# Shaping a minibinder for a Rap1a immunity protein domain

A phenylalanine on a short strand is the landmark of this otherwise largely helical site on the Rap1a immunity protein domain-containing protein from Paremcibacter congregatus. All structures and binding outcomes here are computed predictions, and none comes from an experiment.

Target sequence: MRILLACMMLLGAAPAEAKTLTVAEALAIEARVKTGHFGAQAEMLALGHYVQGMIEGNMSYYHRLRQDNTPTRFCLPTDPGFSFSMQAFFKIMHERKETERDTSAAEAVLQSFETHYPCQN

Starting binder, 69 residues: NDFPFYDKDKDEEEAFEFFQVAMKAQMRAFREMMENGASPEELREAMRIFRRQMRDFMKIFFFDFKFSQ

Backbone model:
């Protein structure tokens, strides 16, 4: 009994390798919400928290690099400033070709910023 | 503003559509619980969870993430 419980607790406490959210997975959540699938609202809220953390982390790092005069992958607008939304996130996901949607959603966002906000030479 | 993915009016319409779908799905779930004889305690718990989810949804989907220089 104790050995079995300890094994089950160890298996439950030893998570597998973390998987990065893909573009396809983000779009699947959006699709389930639009069709009214029960439980999809919880998935969408979790995705919202993920996007918020991802963009806040990236912006914190971006501002650090700008303060240090370190080159950045993109150059965000300064007038009137920069804002981001869940709708912008999904537009970026949809921009990705269907055959390339097994890639990181976060990297897709950064690549979209490179495309739309290139730095001046 | 010339960010091609940012259209404030369209973004707000899409967020409102998601909210409407969520409301309809939740109302169906409540009706089913009542038809299946859910206790008052079960209904109260479900309502509390739904209210918290909608509050969090409003925070995330109706407001932009704004970043200053």
């Amino acid at each position: 009994m104790r050995i079995l419980l300890a094994c089950m607790m160890l298996l439950g406490a030893a998570p597998a390798e973390a998987k990065t959210l893909t573009v396809a997975e983000a779009l699947a959540i959006e699709a389930r919400v639009k069709t009214g699938h029960f439980g999809a609202q919880a998935e969408m809220l979790a995705l919202g928290h993920y996007v918020q953390g991802m963009i806040e982390g990236n912006m914190s790092y971006y501002h650090r690099l700008r303060q240090d005069n370190t080159p950045t992958r993109f150059c965000l607008p300064t007038d009137p400033g920069f804002s981001f939304s869940m709708q912008a996130f999904f537009k970026i996901m949809h921009e990705r070709k269907e055959t390339e949607r097994d890639t990181s959603a976060a990297e897709a966002v950064l690549q979209s910023f490179e495309t739309h906000y290139p730095c001046q030479n | 503003n010339d960010f091609p993915f940012y259209d404030k009016d369209k973004d707000e319409e899409e967020a409102f559509e998601f909210f409407q779908v969520a409301m309809k799905a939740q109302m169906r779930a409540f009706r089913e619980m009542m038809e299946n004889g859910a206790s008052p305690e079960e209904l109260r718990e479900a309502m509390r969870i739904f209210r918290r989810q909608m509050r969090d949804f409003m925070k995330i989907f109706f407001f932009d993430f704004k970043f200053s220089q």

That landmark is the target's F84. Every mutation is in the binder, and each mutant is compared with the parent sequence, the best design up to that point.

## 1. Position 63

Q: What does F63W do in a binder loop?

A: The mutant is expected to be a stronger binder. The starting design cannot be placed reliably on the target, but now W63 rests against target V51, Q52, I55, F84 and S85. The larger indole ring probably fills this mostly nonpolar patch better. F63W joins the parent sequence.

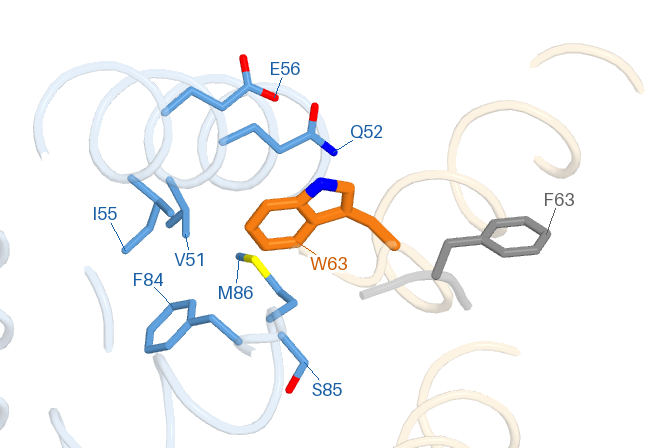
F63W beside target V51, Q52, I55, E56, F84, S85 and M86, with the old side chain gray, the new one orange and target residues blue. Only one of the repeated predictions is pictured each time, with dashes for its possible hydrogen bonds; a bond that most other predictions lack is treated as absent in the text.

## 2. Position 68

Q: What follows from S68G, in a loop near the binder's end?

A: The modelled interaction is essentially unchanged. S68 has no consistent partner, and glycine only grazes target T78 and G81, while binder F65 loses contact with target F84. The serine side chain seems to contribute little. The mutation is not kept.

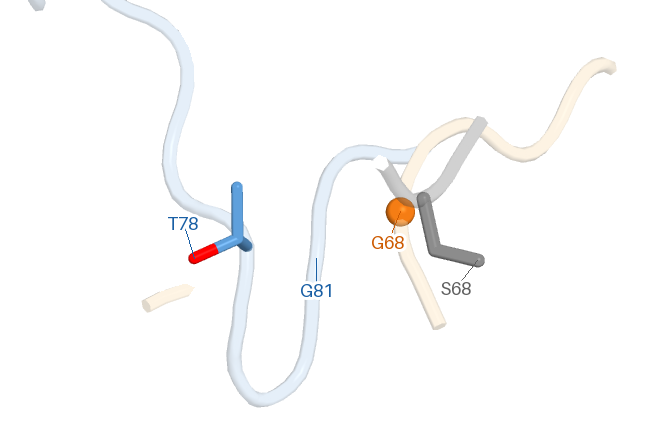
S68G with target T78 and G81.

## 3. Positions 15 and 63

Q: How does A15Q+W63Y fare?

A: The modelled interaction gets weaker, and the binder's placement becomes uncertain. In the parent sequence, A15 on the first helix brushes target Q87. Glutamine may crowd that spot, or tyrosine may cover the patch around target V51 and I55 less well than tryptophan. Neither is carried forward.

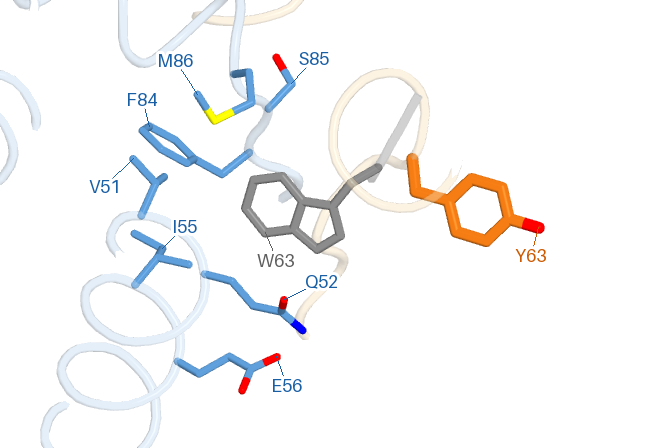
W63Y with target V51, Q52, I55, E56, F84, S85 and M86.

## 4. Positions 15 and 22

Q: What happens with A15M+A22V in the first helix?

A: This mutant is expected to be a weaker binder, with no dependable position on the target. The alanines lightly touch target Q87 and Q41, respectively. Larger side chains may not fit, and valine is less suited to helices, but the effects cannot be separated. Both alanines stay.

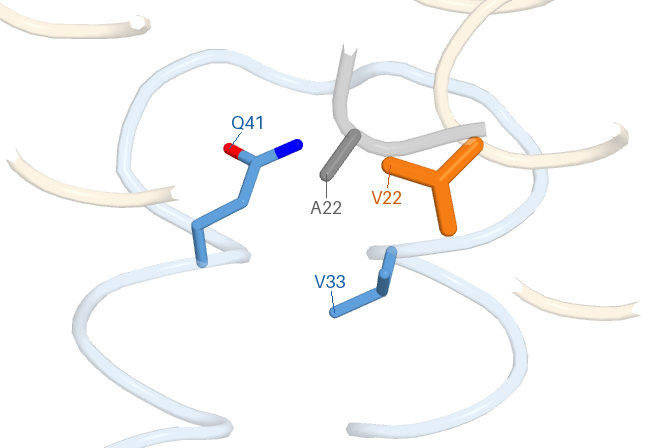
A22V with target V33 and Q41.

## 5. Positions 21 and 60

Q: What is the effect of V21L+I60V, one in each helix?

A: Predicted binding holds about level. L21 lies against target K34 as valine does, and V60 keeps isoleucine's contacts with target L45, G48 and M86. These positions appear to tolerate modest size changes among nonpolar residues. The parent sequence is retained.

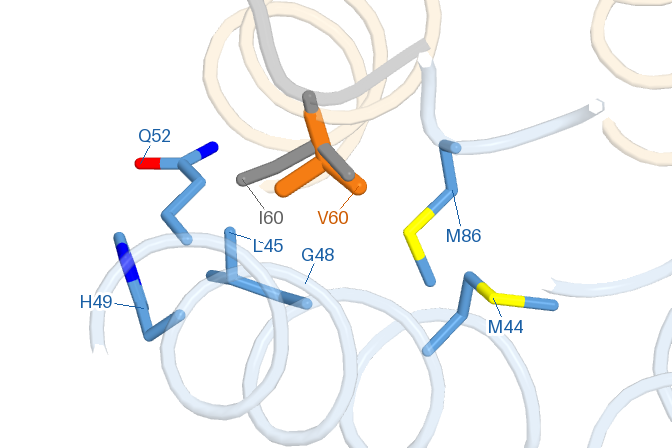
I60V with target M44, L45, G48, H49, Q52 and M86.

## 6. Positions 3 and 21

Q: How does the binder respond to F3L+V21I?

A: The modelled interaction gets weaker, leaving no trustworthy arrangement. In the parent sequence, loop residue F3 nestles among target F82, F84, I92, F113, H116 and Y117, and its backbone hydrogen-bonds to Y117. Leucine may suit this aromatic cluster poorly, although V21I beside target K34 could contribute. Both are dropped.

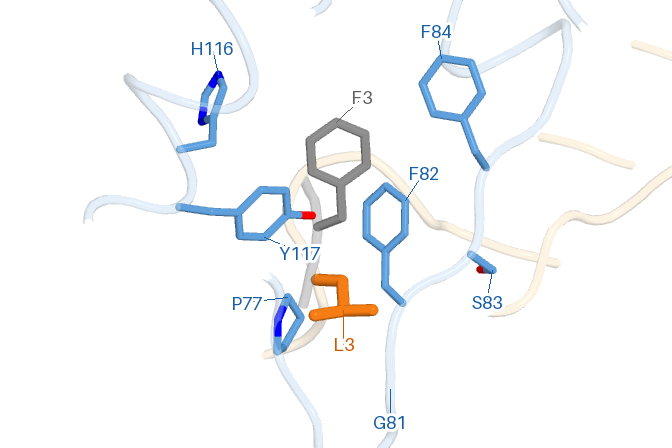
F3L with target P77, G81, F82, S83, F84, H116 and Y117.

## 7. Positions 11 and 67

Q: What comes of D11Y+F67Q?

A: The mutant is expected to be a much weaker binder and cannot be placed with confidence. D11, on the first helix, forms a salt bridge with target K91, hydrogen-bonds to S85 and touches Q87. F67, on the binder's strand, lies against target M59, Y62, H63, L76 and F82, pairing backbones with F82. Losing either the charge or the ring could be costly, and both residues stay.

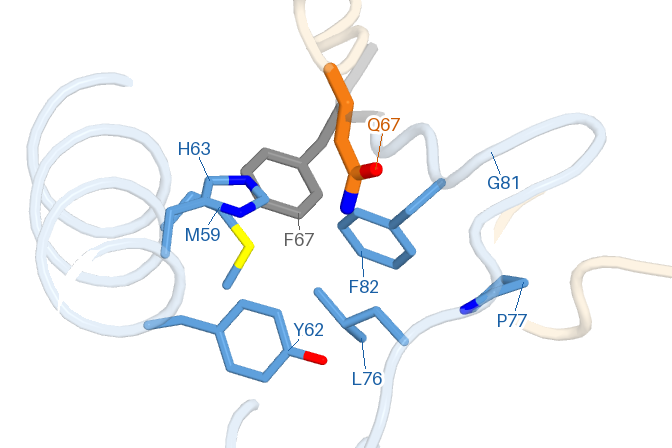
F67Q with target M59, Y62, H63, L76, P77, G81 and F82.

## 8. Positions 5 and 65

Q: Where does F5L+F65D leave the design?

A: The modelled interaction gets weaker, and the binding geometry is unresolved. Loop residue F5 normally meets target A88, K91, I92, E95 and H116. Strand residue F65 covers target I55, E56, M59 and F84, pairing backbones with F84. Aspartate would put negative charge beside E56 on a largely nonpolar surface, though F5L may also matter. The pair is set aside.

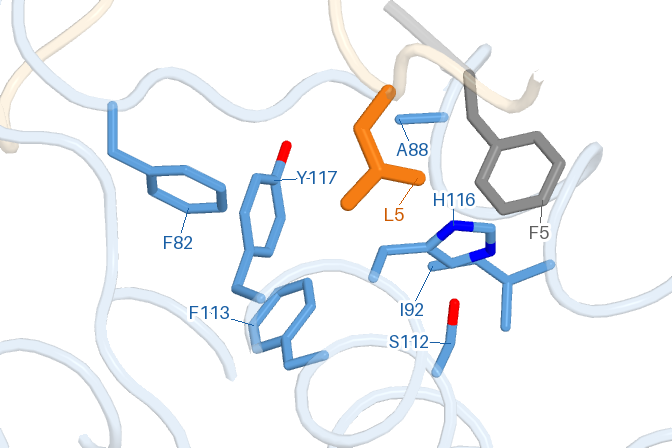
F5L with target F82, A88, I92, S112, F113, H116 and Y117.

## 9. Position 65

Q: What does F65M do alone?

A: It is expected to make a weaker binder, again without a reliable placement. Methionine is nonpolar, so hydrophobicity alone seems insufficient here. The surface around target I55, M59 and F84 probably favors a flat, rigid ring. F65 stays.

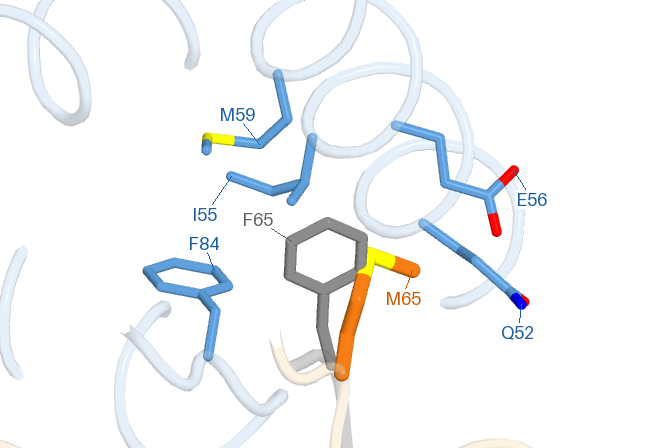
F65M with target Q52, I55, E56, M59 and F84.

## 10. Positions 11 and 65

Q: And what about D11Q+F65M?

A: The modelled interaction gets weaker, and its geometry is uncertain. Glutamine can hydrogen-bond but cannot reproduce D11's salt bridge to target K91. Because F65M is unfavorable alone, this says little about position 11. Neither is adopted.

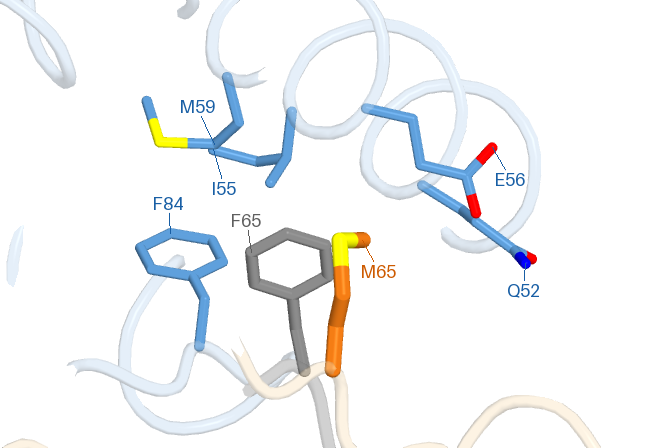
F65M with target Q52, I55, E56, M59 and F84.

## 11. Positions 6 and 60

Q: How does Y6L+I60N turn out?

A: A much weaker binder is expected, with no clear placement. In the parent sequence, loop residue Y6 lies along target S83, F84 and S85, while I60 meets target L45, G48 and M86. Polar asparagine plausibly suits that patch less than isoleucine or valine, but losing the tyrosine ring may matter too. Both are discarded.

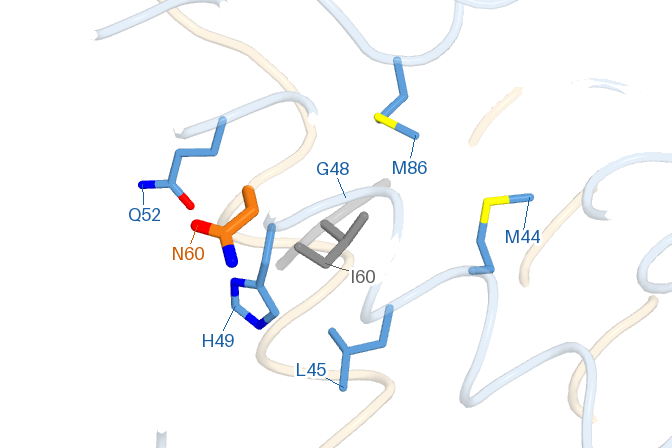
I60N with target M44, L45, G48, H49, Q52 and M86.

## 12. Positions 57 and 68

Q: What changes with F57L+S68Q?

A: This mutant is expected to be a much stronger binder. On the second helix, F57 touches target V33, Q41 and M44, whereas L57 trades V33 for L45. Q68 hydrogen-bonds to the backbone of target T78, where serine has no steady partner.

Elsewhere, binder A25 and F50 gain contact with target F38, and binder Q26 hydrogen-bonds to target Q41. Binder F5 loses its backbone hydrogen bond to target K91, and binder I60 leaves target L45. Leucine may let the helices settle closer while glutamine secures the tail, but neither can take sole credit. Both enter the parent sequence.

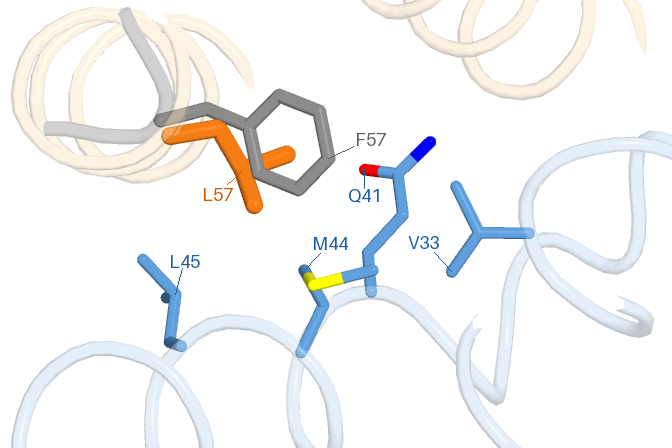
F57L with target V33, Q41, M44 and L45.

## 13. Position 5

Q: What does F5L do by itself in this parent sequence?

A: The modelled interaction gets much weaker. Leucine keeps target K91 and I92 and gains a backbone hydrogen bond to K91, but no longer reaches A88, E95 or H116. Binder E14, A22 and A25 also lose contacts with target Q87, Q41 and F38, respectively, although binder F18 gains target M44. The ring seems necessary to fill this pocket, so F5 stays.

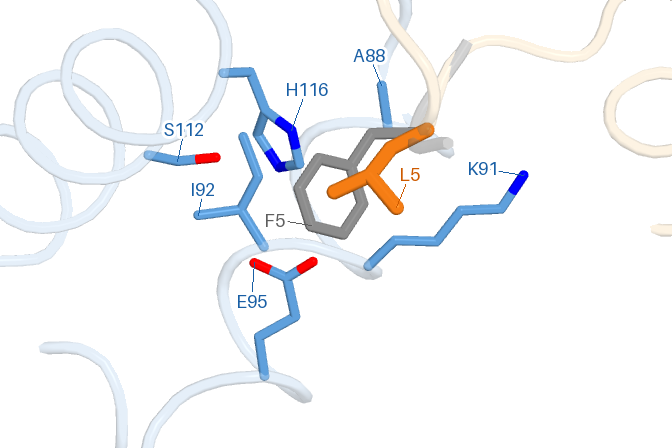
F5L with target A88, K91, I92, E95, S112 and H116.

## 14. Positions 5 and 66

Q: What is the result of F5L+K66P?

A: The mutant is expected to be a much weaker binder. L5 retains only target I92. On the strand, K66's hydrogen bond to target S83 gives way to a proline contact with target E56. Binder A25 loses target G36 and F38, and new contacts elsewhere do not appear to compensate. F5L alone could explain the decline, and the pair is not kept.

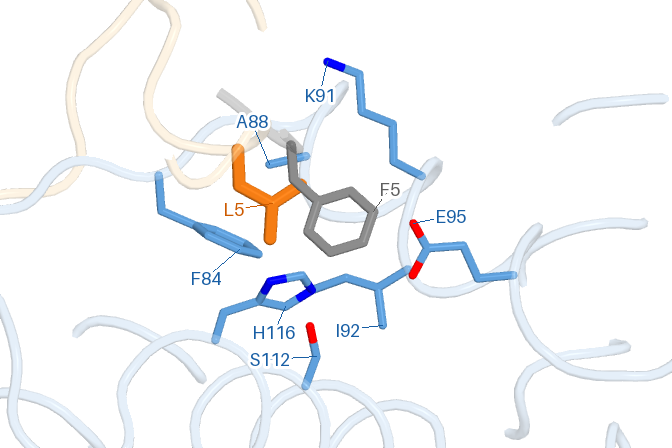
F5L with target F84, A88, K91, I92, E95, S112 and H116.

## 15. Position 66

Q: How does K66P fare alone?

A: The modelled interaction gets much weaker. The hydrogen bond to target S83 disappears, and proline finds no consistent partner. Binder Y6 also loses target F84, amid other shifts along the helices. Proline restricts the backbone and cannot donate a hydrogen bond, so it may disturb the strand between binder F65 and F67. K66 stays.

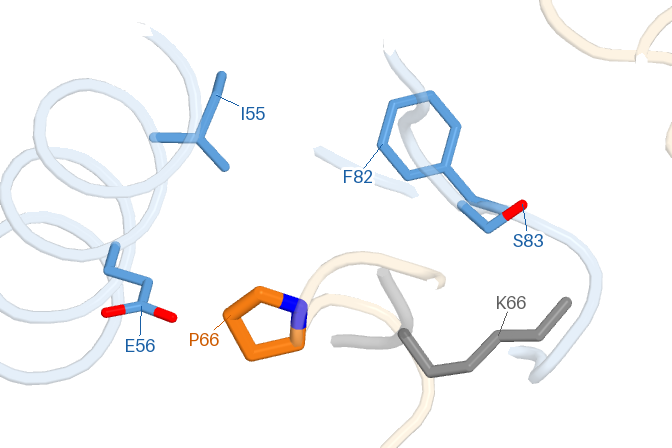
K66P with target I55, E56, F82 and S83.

## 16. Positions 29 and 67

Q: What does A29D+F67I bring?

A: A much weaker binder is expected. I67 still pairs backbones with target F82 and touches M59 and F82, but loses Y62, H63 and L76. On the first helix, D29 contacts target F38 as alanine does, now placing a charge against the ring. Binder K66 also loses its hydrogen bond to target S83. Either mutation could be responsible, and neither is kept.

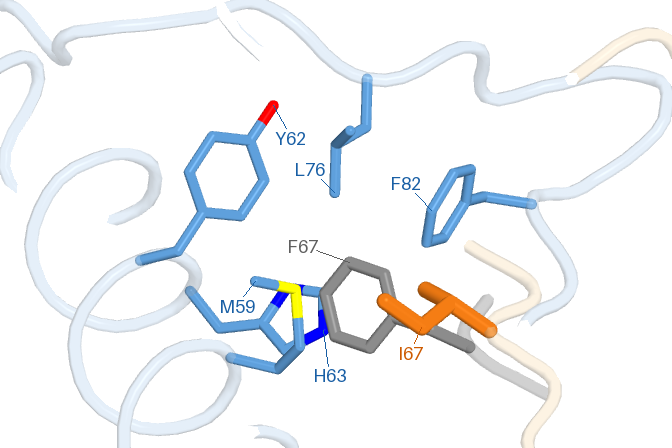
F67I with target M59, Y62, H63, L76 and F82.

## The resulting design

The best design is mutant 12, carrying F57L+F63W+S68Q. It is expected to be a much stronger binder than the start, and its interface is modelled with confidence.

Final sequence: NDFPFYDKDKDEEEAFEFFQVAMKAQMRAFREMMENGASPEELREAMRIFRRQMRDLMKIFFWDFKFQQ

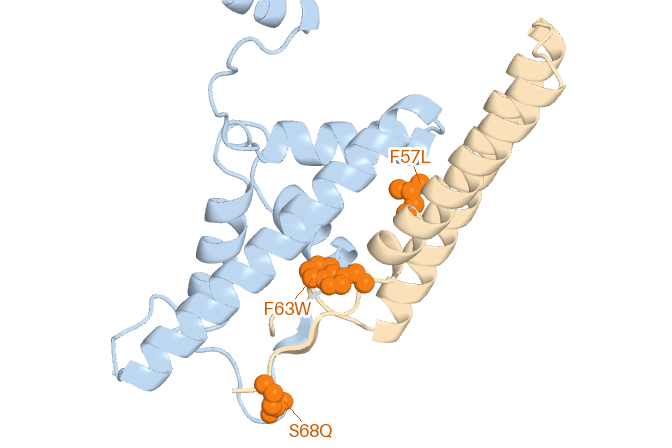
The whole final complex, with the target pale blue, the binder pale orange and side chains that differ from the start as orange spheres.

## What this target wants

The predictions favor a binder strand that pairs with the backbone of target F82 and F84, supported by large aromatic side chains. Single mutations give the clearest evidence: tryptophan at binder position 63 against target V51 and I55, phenylalanine at 65 over target I55, M59 and F84, and phenylalanine at 5 between target I92 and H116. Lysine at 66, hydrogen-bonded to target S83, is favored over proline.

Paired mutations give more tentative support for keeping binder F3, Y6 and F67 aromatic, D11 negative opposite target K91, and positions 15, 22 and 29 small. Binder L57 against target M44 and L45 is favored together with Q68 reaching the backbone of target T78. Binder positions 21 and 60 appear to allow some nonpolar variation.

The predictions argue against proline in the binder's strand, against replacing the rings at 5 and 65 with aliphatic side chains and, less certainly, against polar or charged residues on the target's nonpolar patches.